The target is a response regulator receiver domain-containing protein from Roseobacteraceae.

Target sequence: MRRILVLDDEALIALDLAGVLEDEGFAVCGPYNSVDDALDAIDAHAPDGAILDVNLGQDKTSAPVADRLGQHDIPFAFLTGYEQIDEKLEERHRDRPRLGKPFDRTRIATLVRGMLGN

Starting nanobody, numbered sequentially along the chain: DVQLVESGGGSVQAGGSLRLSCAASGKTFLILNAGWFRQAPGKEREGVAAGNAADGSTYYADSVKGRFTVSLDNAENTVYLQMNSLKPEDTALYYCAARNYLGDPTLRPEDYDYWGQGTQVTVSS

Computed backbone of the complex, before any changes:
């Protein structure tokens, strides 16, 4: 069973996403609401993929988590309230898949299966 | 770098059909939303057809509705445009455009970050 790390500081969104992933046959790592907790989880659990909210509040972004996932060759995708998130995530992550909010089960499943290659 | 490569263009008699393909390169890039655009000589680029990878949502320009069908193959990371009942006014350079953003289809060219080189479609009387 493949494990997907979830990072989102909005608890209801994080729980909804976790439920969708479990219904689609994935295990969930988290959800986490901070960069530090997500980084610790990557090191401890070695997830198979990740879904990261871009904006974590208080001028923090998920960029450090995306960097760590890239270093480990772990596929990941972003959630965003904006169709154009490139200004916050820099050019090095521009090619990663993104999903707009609000999302539904079909769009989550498409995104996760696409980023994992199945 | 992400590259989109179109194929399938050519010349056809009015009433004929063509199928355009567009494939993406890049190890992390997924075509999640895509559109087909066209530009005839002396005219502005216009949106033709758009779709997404998830729910089969599509959006067509009125001039092609019922004749053209866009589809996305997520497994092959490829988008298609089936063009039937072609008319001389469909003659144009056709471009594939894509987003690695999954949302509603759009025919606005400014919404797309990645563009192909274009493939010529010529429809003769």
């Amino acid at each position: 069973m493949r494990r997907i790390l979830v990072l989102d500081d909005e608890a209801l969104i994080a729980l909804d996403l976790a439920g969708v992933l479990e219904d689609e046959g994935f295990a969930v790592c988290g959800p986490y609401n901070s960069v530090d907790d997500a980084l610790d989880a990557i090191d401890a659990h070695a997830p198979d993929g990740a879904i990261l909210d871009v904006n974590l509040g208080q001028d923090k972004t998920s960029a450090p988590v995306a960097d760590r996932l890239g270093q480990h060759d772990i596929p990941f995708a972003f959630l965003t309230g904006y169709e154009q998130i490139d200004e916050k995530l820099e050019e090095r992550h521009r090619d990663r898949p993104r999903l707009g909010k609000p999302f539904d089960r079909t769009r989550i499943a498409t995104l996760v299966r696409g980023m994992l290659g199945n | 770098d992400v590259q989109l490569v179109e194929s399938g263009g050519g010349s056809v008699q009015a009433g004929g059909s063509l199928r355009l393909s567009c494939a993406a390169s890049g190890k992390t890039f997924l075509i999640l939303n895509a559109g087909w655009f066209r530009q005839a000589p002396g005219k502005e680029r216009e949106g033709v057809a758009a779709g997404n990878a998830a729910d089969g949502s599509t959006y067509y320009a009125d001039s092609v509705k019922g004749r053209f069908t866009v589809s996305l193959d997520n497994a092959e990371n490829t988008v298609y445009l089936q063009m039937n009942s072609l008319k001389p006014e469909d003659t144009a350079l056709y471009y594939c455009a894509a987003r690695n953003y999954l949302g509603d289809p759009t025919l606005r060219p400014e919404d797309y970050d990645y563009w192909g080189q274009g493939t010529q479609v010529t429809v003769s009387s």

All structures here are computed, and every verdict on binding is a prediction drawn from their modelled interfaces rather than a measurement.

## Trial 1: A53L+L102P

The binder's A53, in CDR2, grazes target T110. Its L102, in CDR3, rests against target L99, R107 and T110 and makes a backbone hydrogen bond with R98. Does the A53L+L102P variant still hold onto the target as well as the starting design, our first template?

Prediction: No, it holds on far less well.

No reliable bound arrangement emerges. Proline lacks a backbone NH and restricts the loop, which could disrupt the pairing with R98, but either change may be responsible.

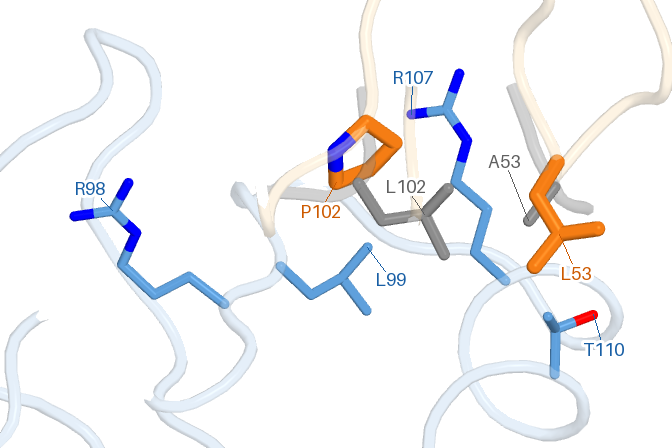
L102P and A53L near target R98, L99, R107 and T110, with old side chains gray, new ones orange and target residues blue. Only one of the repeated predictions is pictured each time, with dashes for its possible hydrogen bonds; the text goes by what most predictions agree on, which may be fewer bonds.

## Trial 2: L30I

In CDR1, L30 lies against target P97, G114 and M115. Does L30I leave the binder's affinity intact?

Prediction: Yes, affinity is about the same.

Isoleucine meets the same residues, so this nonpolar patch seems to accept either shape. The template keeps L30.

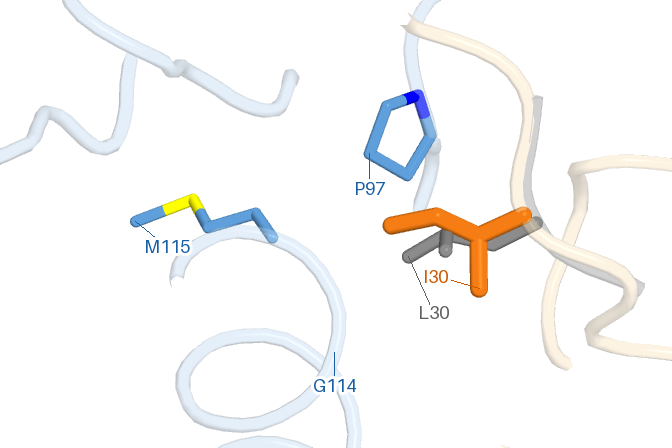
L30I beside target P97, G114 and M115.

## Trial 3: L102V

The binder's L102 reaches target L99, R107 and T110, while its backbone pairs with R98. Is L102V tolerated without loss of affinity?

Prediction: No, much affinity is lost.

Valine keeps the backbone bond and the contacts with L99 and R107 but loses T110, although binder A54 gains a hydrogen bond there. The shorter side chain probably underfills the space between the target's strand and helix.

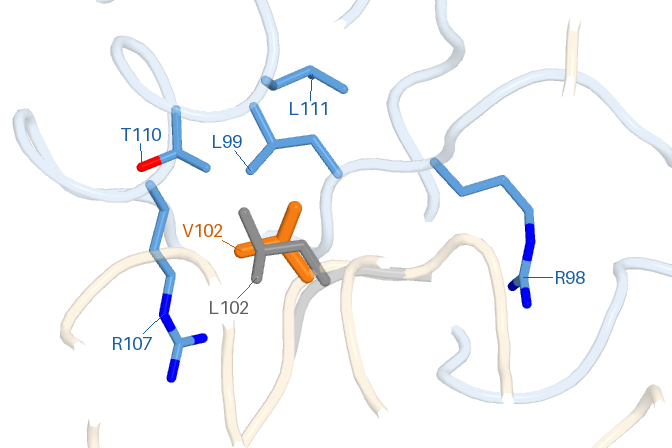
L102V among target R98, L99, R107, T110 and L111.

## Trial 4: T28I+N52E+R108E

T28 in CDR1 leans on target R96, N52 in CDR2 brushes target R107, and R108 in CDR3 has no lasting contact. How does binding shift, if at all, with T28I+N52E+R108E?

Prediction: It shifts upward.

I28 now covers target D95 as well as R96. E52 still only brushes R107, and E108 stays clear. Broader packing may help, as may extra negative charge facing an arginine-rich surface, but the contributions cannot be separated. All three changes enter the template.

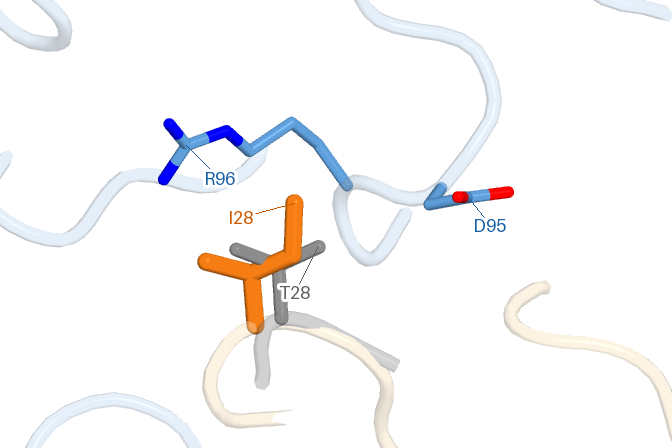
T28I beside target D95 and R96.

## Trial 5: A53Q+D113A+Y114W

Binder A53 grazes target T110. In CDR3, D113 lightly meets target R94, and Y114 hydrogen-bonds to target D95. How should A53Q+D113A+Y114W rank against the template in binding?

Prediction: Far below it.

Q53 remains marginal, A113 loses contact, and W114 lies against D95 without the hydrogen bond. Binder V2 and I28 also let go of this target loop. A loosened grip there plausibly outweighs gains elsewhere, including a salt bridge from binder D55 to target R107.

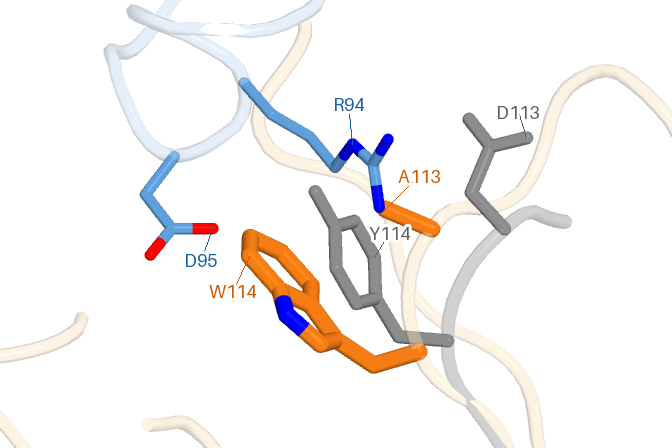
Y114W and D113A near target R94 and D95.

## Trial 6: N33I

N33, in CDR1, makes no persistent contact with the target. Does N33I favor or disfavor binding?

Prediction: It favors binding.

I33 makes no lasting contact either, and binder L30, L32 and A54 each give up some packing, so the contacts do not explain the gain. Isoleucine might support the binder's own loops. N33I joins the template.

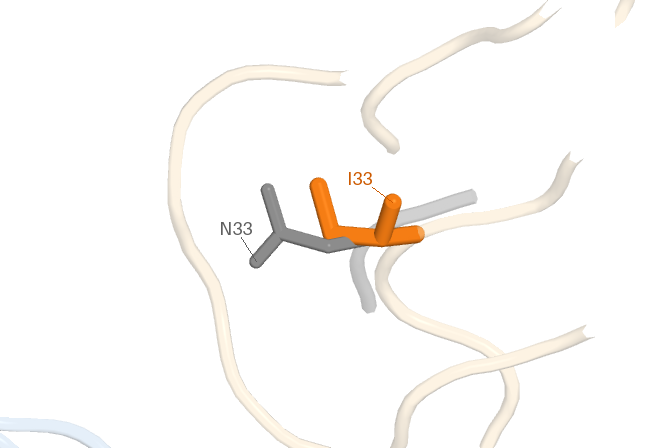
N33I, with no target residue close enough to be drawn.

## Trial 7: A53L+Y101D

Binder A53 sits at the edge of target T110, and Y101 in CDR3 lies against target R98. Does the A53L+Y101D variant hold on as well as the template?

Prediction: No, its hold is far weaker.

L53 presses on T110, D101 still meets R98 without forming a salt bridge, and binder E52 gains one with target R107. Losing the broad aromatic ring may be costly, or leucine may be too bulky at 53.

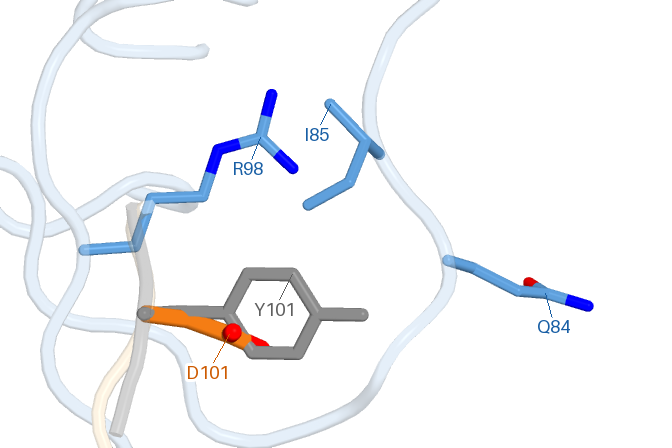
Y101D near target Q84, I85 and R98.

## Trial 8: L32I

L32, in CDR1, skims target P97, R98, T110 and L111. Does L32I leave affinity intact?

Prediction: No, affinity drops sharply.

I32 settles against P97 and L111, and binder E52 and D55 both gain salt bridges with target R107. These contacts do not account for the drop. Isoleucine branches closer to the backbone, which may strain CDR1.

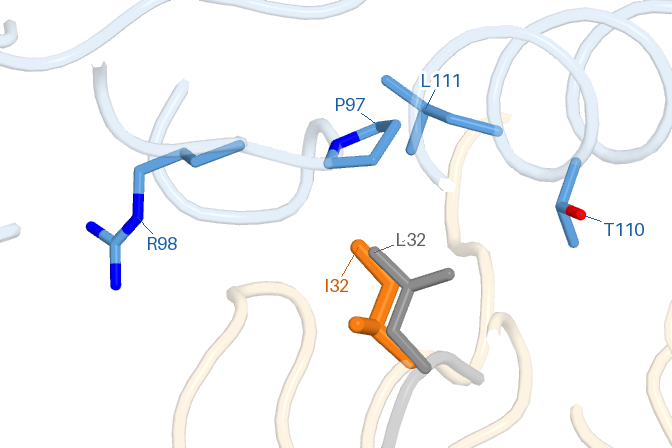
L32I among target P97, R98, T110 and L111.

## Trial 9: A53L+A54N

In CDR2, A53 grazes target T110, while A54 nestles against target R107 and T110. Is A53L+A54N tolerated without loss of affinity?

Prediction: No, the loss is large.

Both new side chains meet T110, but position 54 loses R107. New contacts from binder L32, E52 and N74 do not compensate. Larger residues probably fit poorly this close to the target helix, though neither change is tested alone.

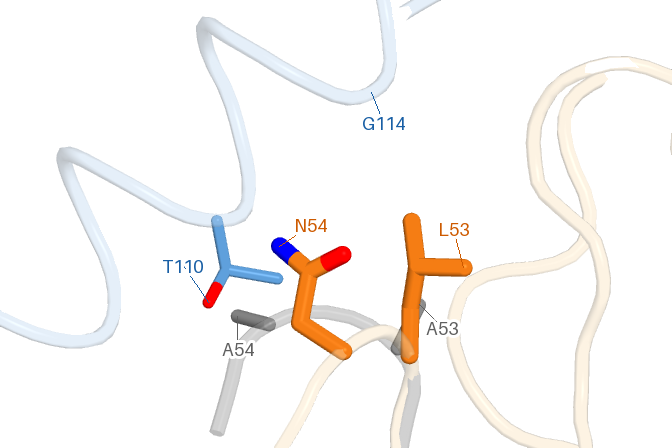
A54N and A53L near target T110 and G114, with the old binder laid onto the new pose.

## Trial 10: A53Q+N100D+L102R

Binder A53 skims target T110, and L102 rests on target L99 and R107. N100, in CDR3, hydrogen-bonds to the target backbone from R94 to R96, touches P97 and pairs its own backbone with R98. How does binding shift with A53Q+N100D+L102R?

Prediction: It shifts steeply downward.

The variant finds no dependable placement on the target. Aspartate cannot donate hydrogen bonds as asparagine's amide does, and arginine at 102 would bring a like charge toward R107. Either could hurt, as could Q53.

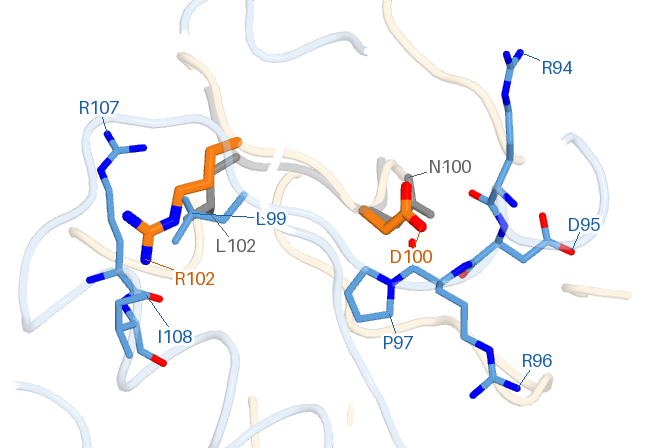
N100D and L102R near target R94 to P97, L99 and R107, with the variant laid onto the earlier design's pose.

## Trial 11: F29L+L30I+E52T

In CDR1, F29 lies against target D95, and L30 against target P97, L111 and G114. Binder E52 brushes target R107. How should F29L+L30I+E52T rank against the template in binding?

Prediction: Far below it.

L29 only grazes D95, and I30 trades L111 for M115. T52 loses contact, and binder A54 comes away from target R107 and T110. Since L30I was neutral on an earlier template, a weakened CDR2 grip is a reasonable but unproven explanation.

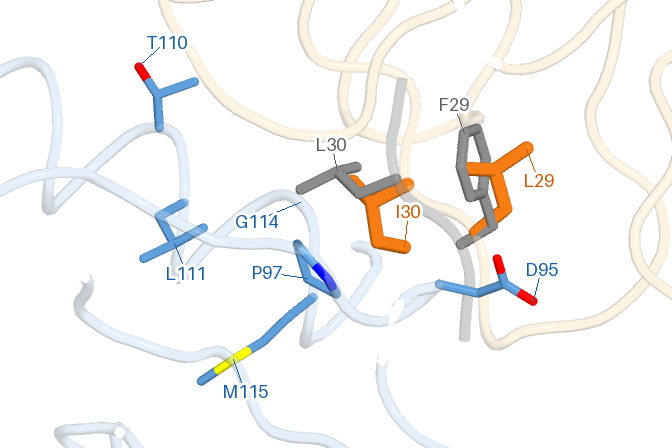
L30I and F29L near target D95, P97, L111, G114 and M115.

## Trial 12: F29L+L102F

Binder F29 rests on target D95, and L102 on target L99 and R107. Does F29L+L102F favor or disfavor binding?

Prediction: It favors binding.

L29 again only grazes D95, while F102 spans L99, R107 and T110. Binder E52 forms a salt bridge with R107, and binder L30 and A54 add target M115 and T106, respectively. The ring probably fills the space better, although F29L may contribute. Both changes enter the template.

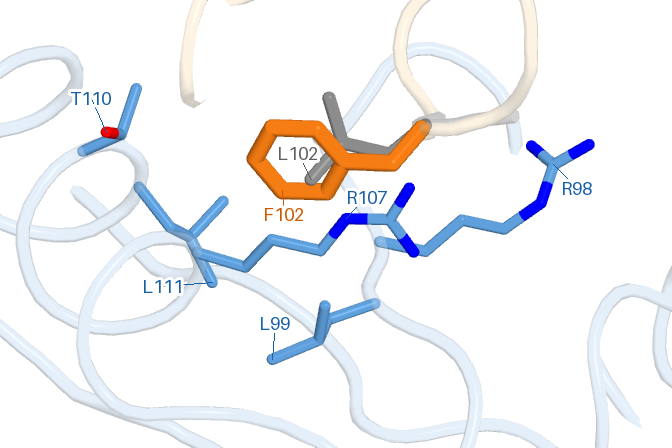
L102F among target R98, L99, R107, T110 and L111.

## Trial 13: L30R

Binder L30 now covers target P97, L111, G114 and M115. Does the L30R variant hold on as well as the template?

Prediction: Yes, about as well.

R30 loses L111 but keeps the rest and hydrogen-bonds to the backbone of G114, while framework N74 loses its own bond there. Binder F102 picks up L111. Arginine's long hydrocarbon stem apparently stands in for leucine. The template keeps L30.

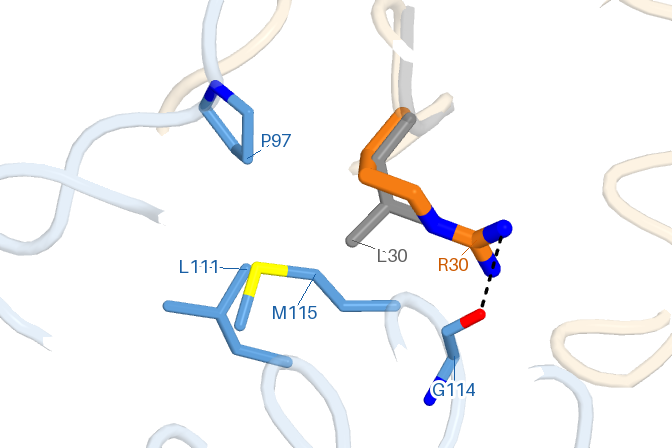
L30R beside target P97, L111, G114 and M115.

## Trial 14: F102G

The binder's F102 lies across target L99, R107 and T110. Does F102G leave affinity intact?

Prediction: No, affinity falls steeply.

Glycine makes a backbone hydrogen bond with target R98 but loses all that packing. Binder N74 and N100 also lose contacts. As with valine, the backbone bond seems unable to make up for missing bulk.

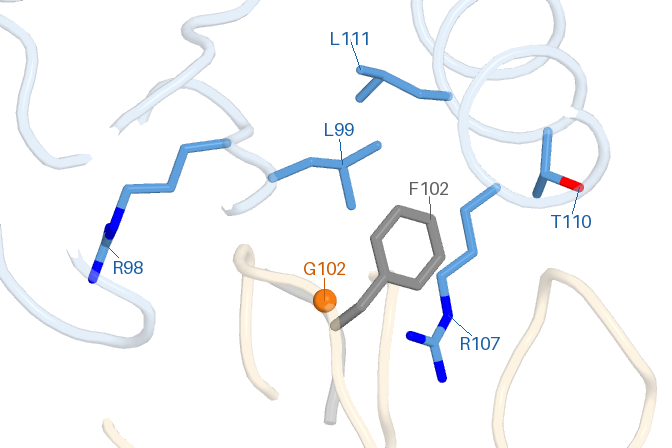
F102G among target R98, L99, R107, T110 and L111.

## Trial 15: N100R

Binder N100 hydrogen-bonds along the target from R94 to R96 and to R98, and touches P97. Is N100R tolerated without loss of affinity?

Prediction: No, a great deal is lost.

R100 gains a salt bridge with target E90 and keeps backbone bonds to R94 and R98. However, it gives up the bonds to D95 and R96 and places positive charge near R98. A compact, neutral amide seems to suit this loop better, so N100 stays.

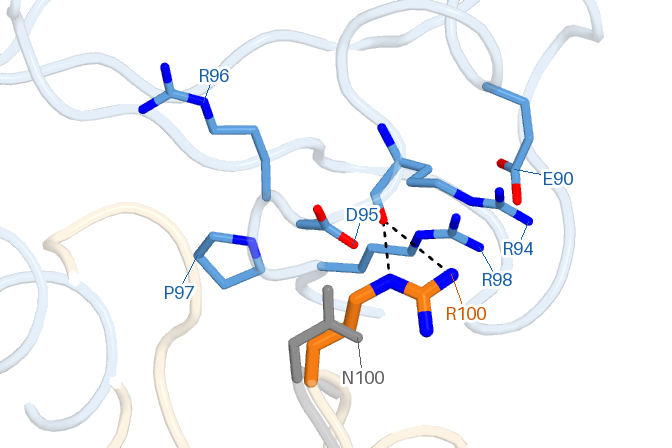
N100R near target E90 and R94 to R98.

## The resulting design

The best design is the template from trial 12, carrying T28I+F29L+N33I+N52E+L102F+R108E. It is predicted to bind far better than the start, with a confidently modelled interface.

Final sequence: DVQLVESGGGSVQAGGSLRLSCAASGKILLILIAGWFRQAPGKEREGVAAGEAADGSTYYADSVKGRFTVSLDNAENTVYLQMNSLKPEDTALYYCAARNYFGDPTLEPEDYDYWGQGTQVTVSS

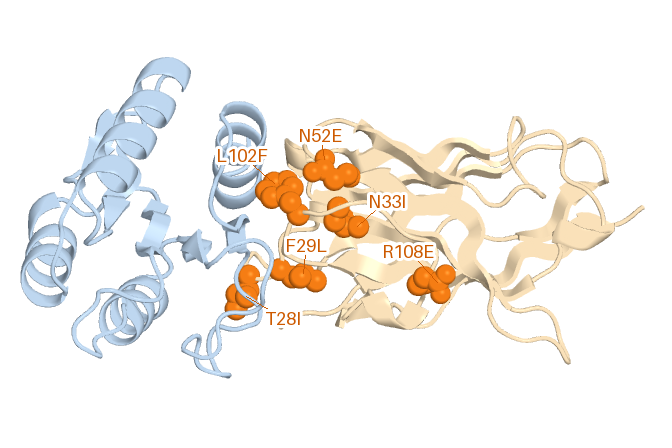
The whole final complex, with the target pale blue, the binder pale orange and side chains that differ from the start as orange spheres.

## What this target wants

The predictions favor a CDR3 that follows the target's loop and strand from R94 to L99. Binder position 100 suits asparagine, which hydrogen-bonds along that backbone. Position 102 suits a large hydrophobic side chain, such as leucine or phenylalanine, against target L99, R107 and T110. The best design also keeps Y101 against target R98 and Y114 bonded to target D95, though these were only changed alongside other residues.

In CDR1, the predictions favor isoleucine at 33, leucine over isoleucine at 32, and a side chain with nonpolar bulk at 30, where leucine, isoleucine and arginine all cover target P97, G114 and M115. With less certainty, they favor I28 over target D95 and R96, acidic E52 near target R107, and small residues at 53 and 54 beside the target helix.

They argue against shrinking position 102, putting charge at 100 or crowding CDR2. Extra contacts alone are a poor guide, since several variants gain salt bridges and are still predicted to bind far worse.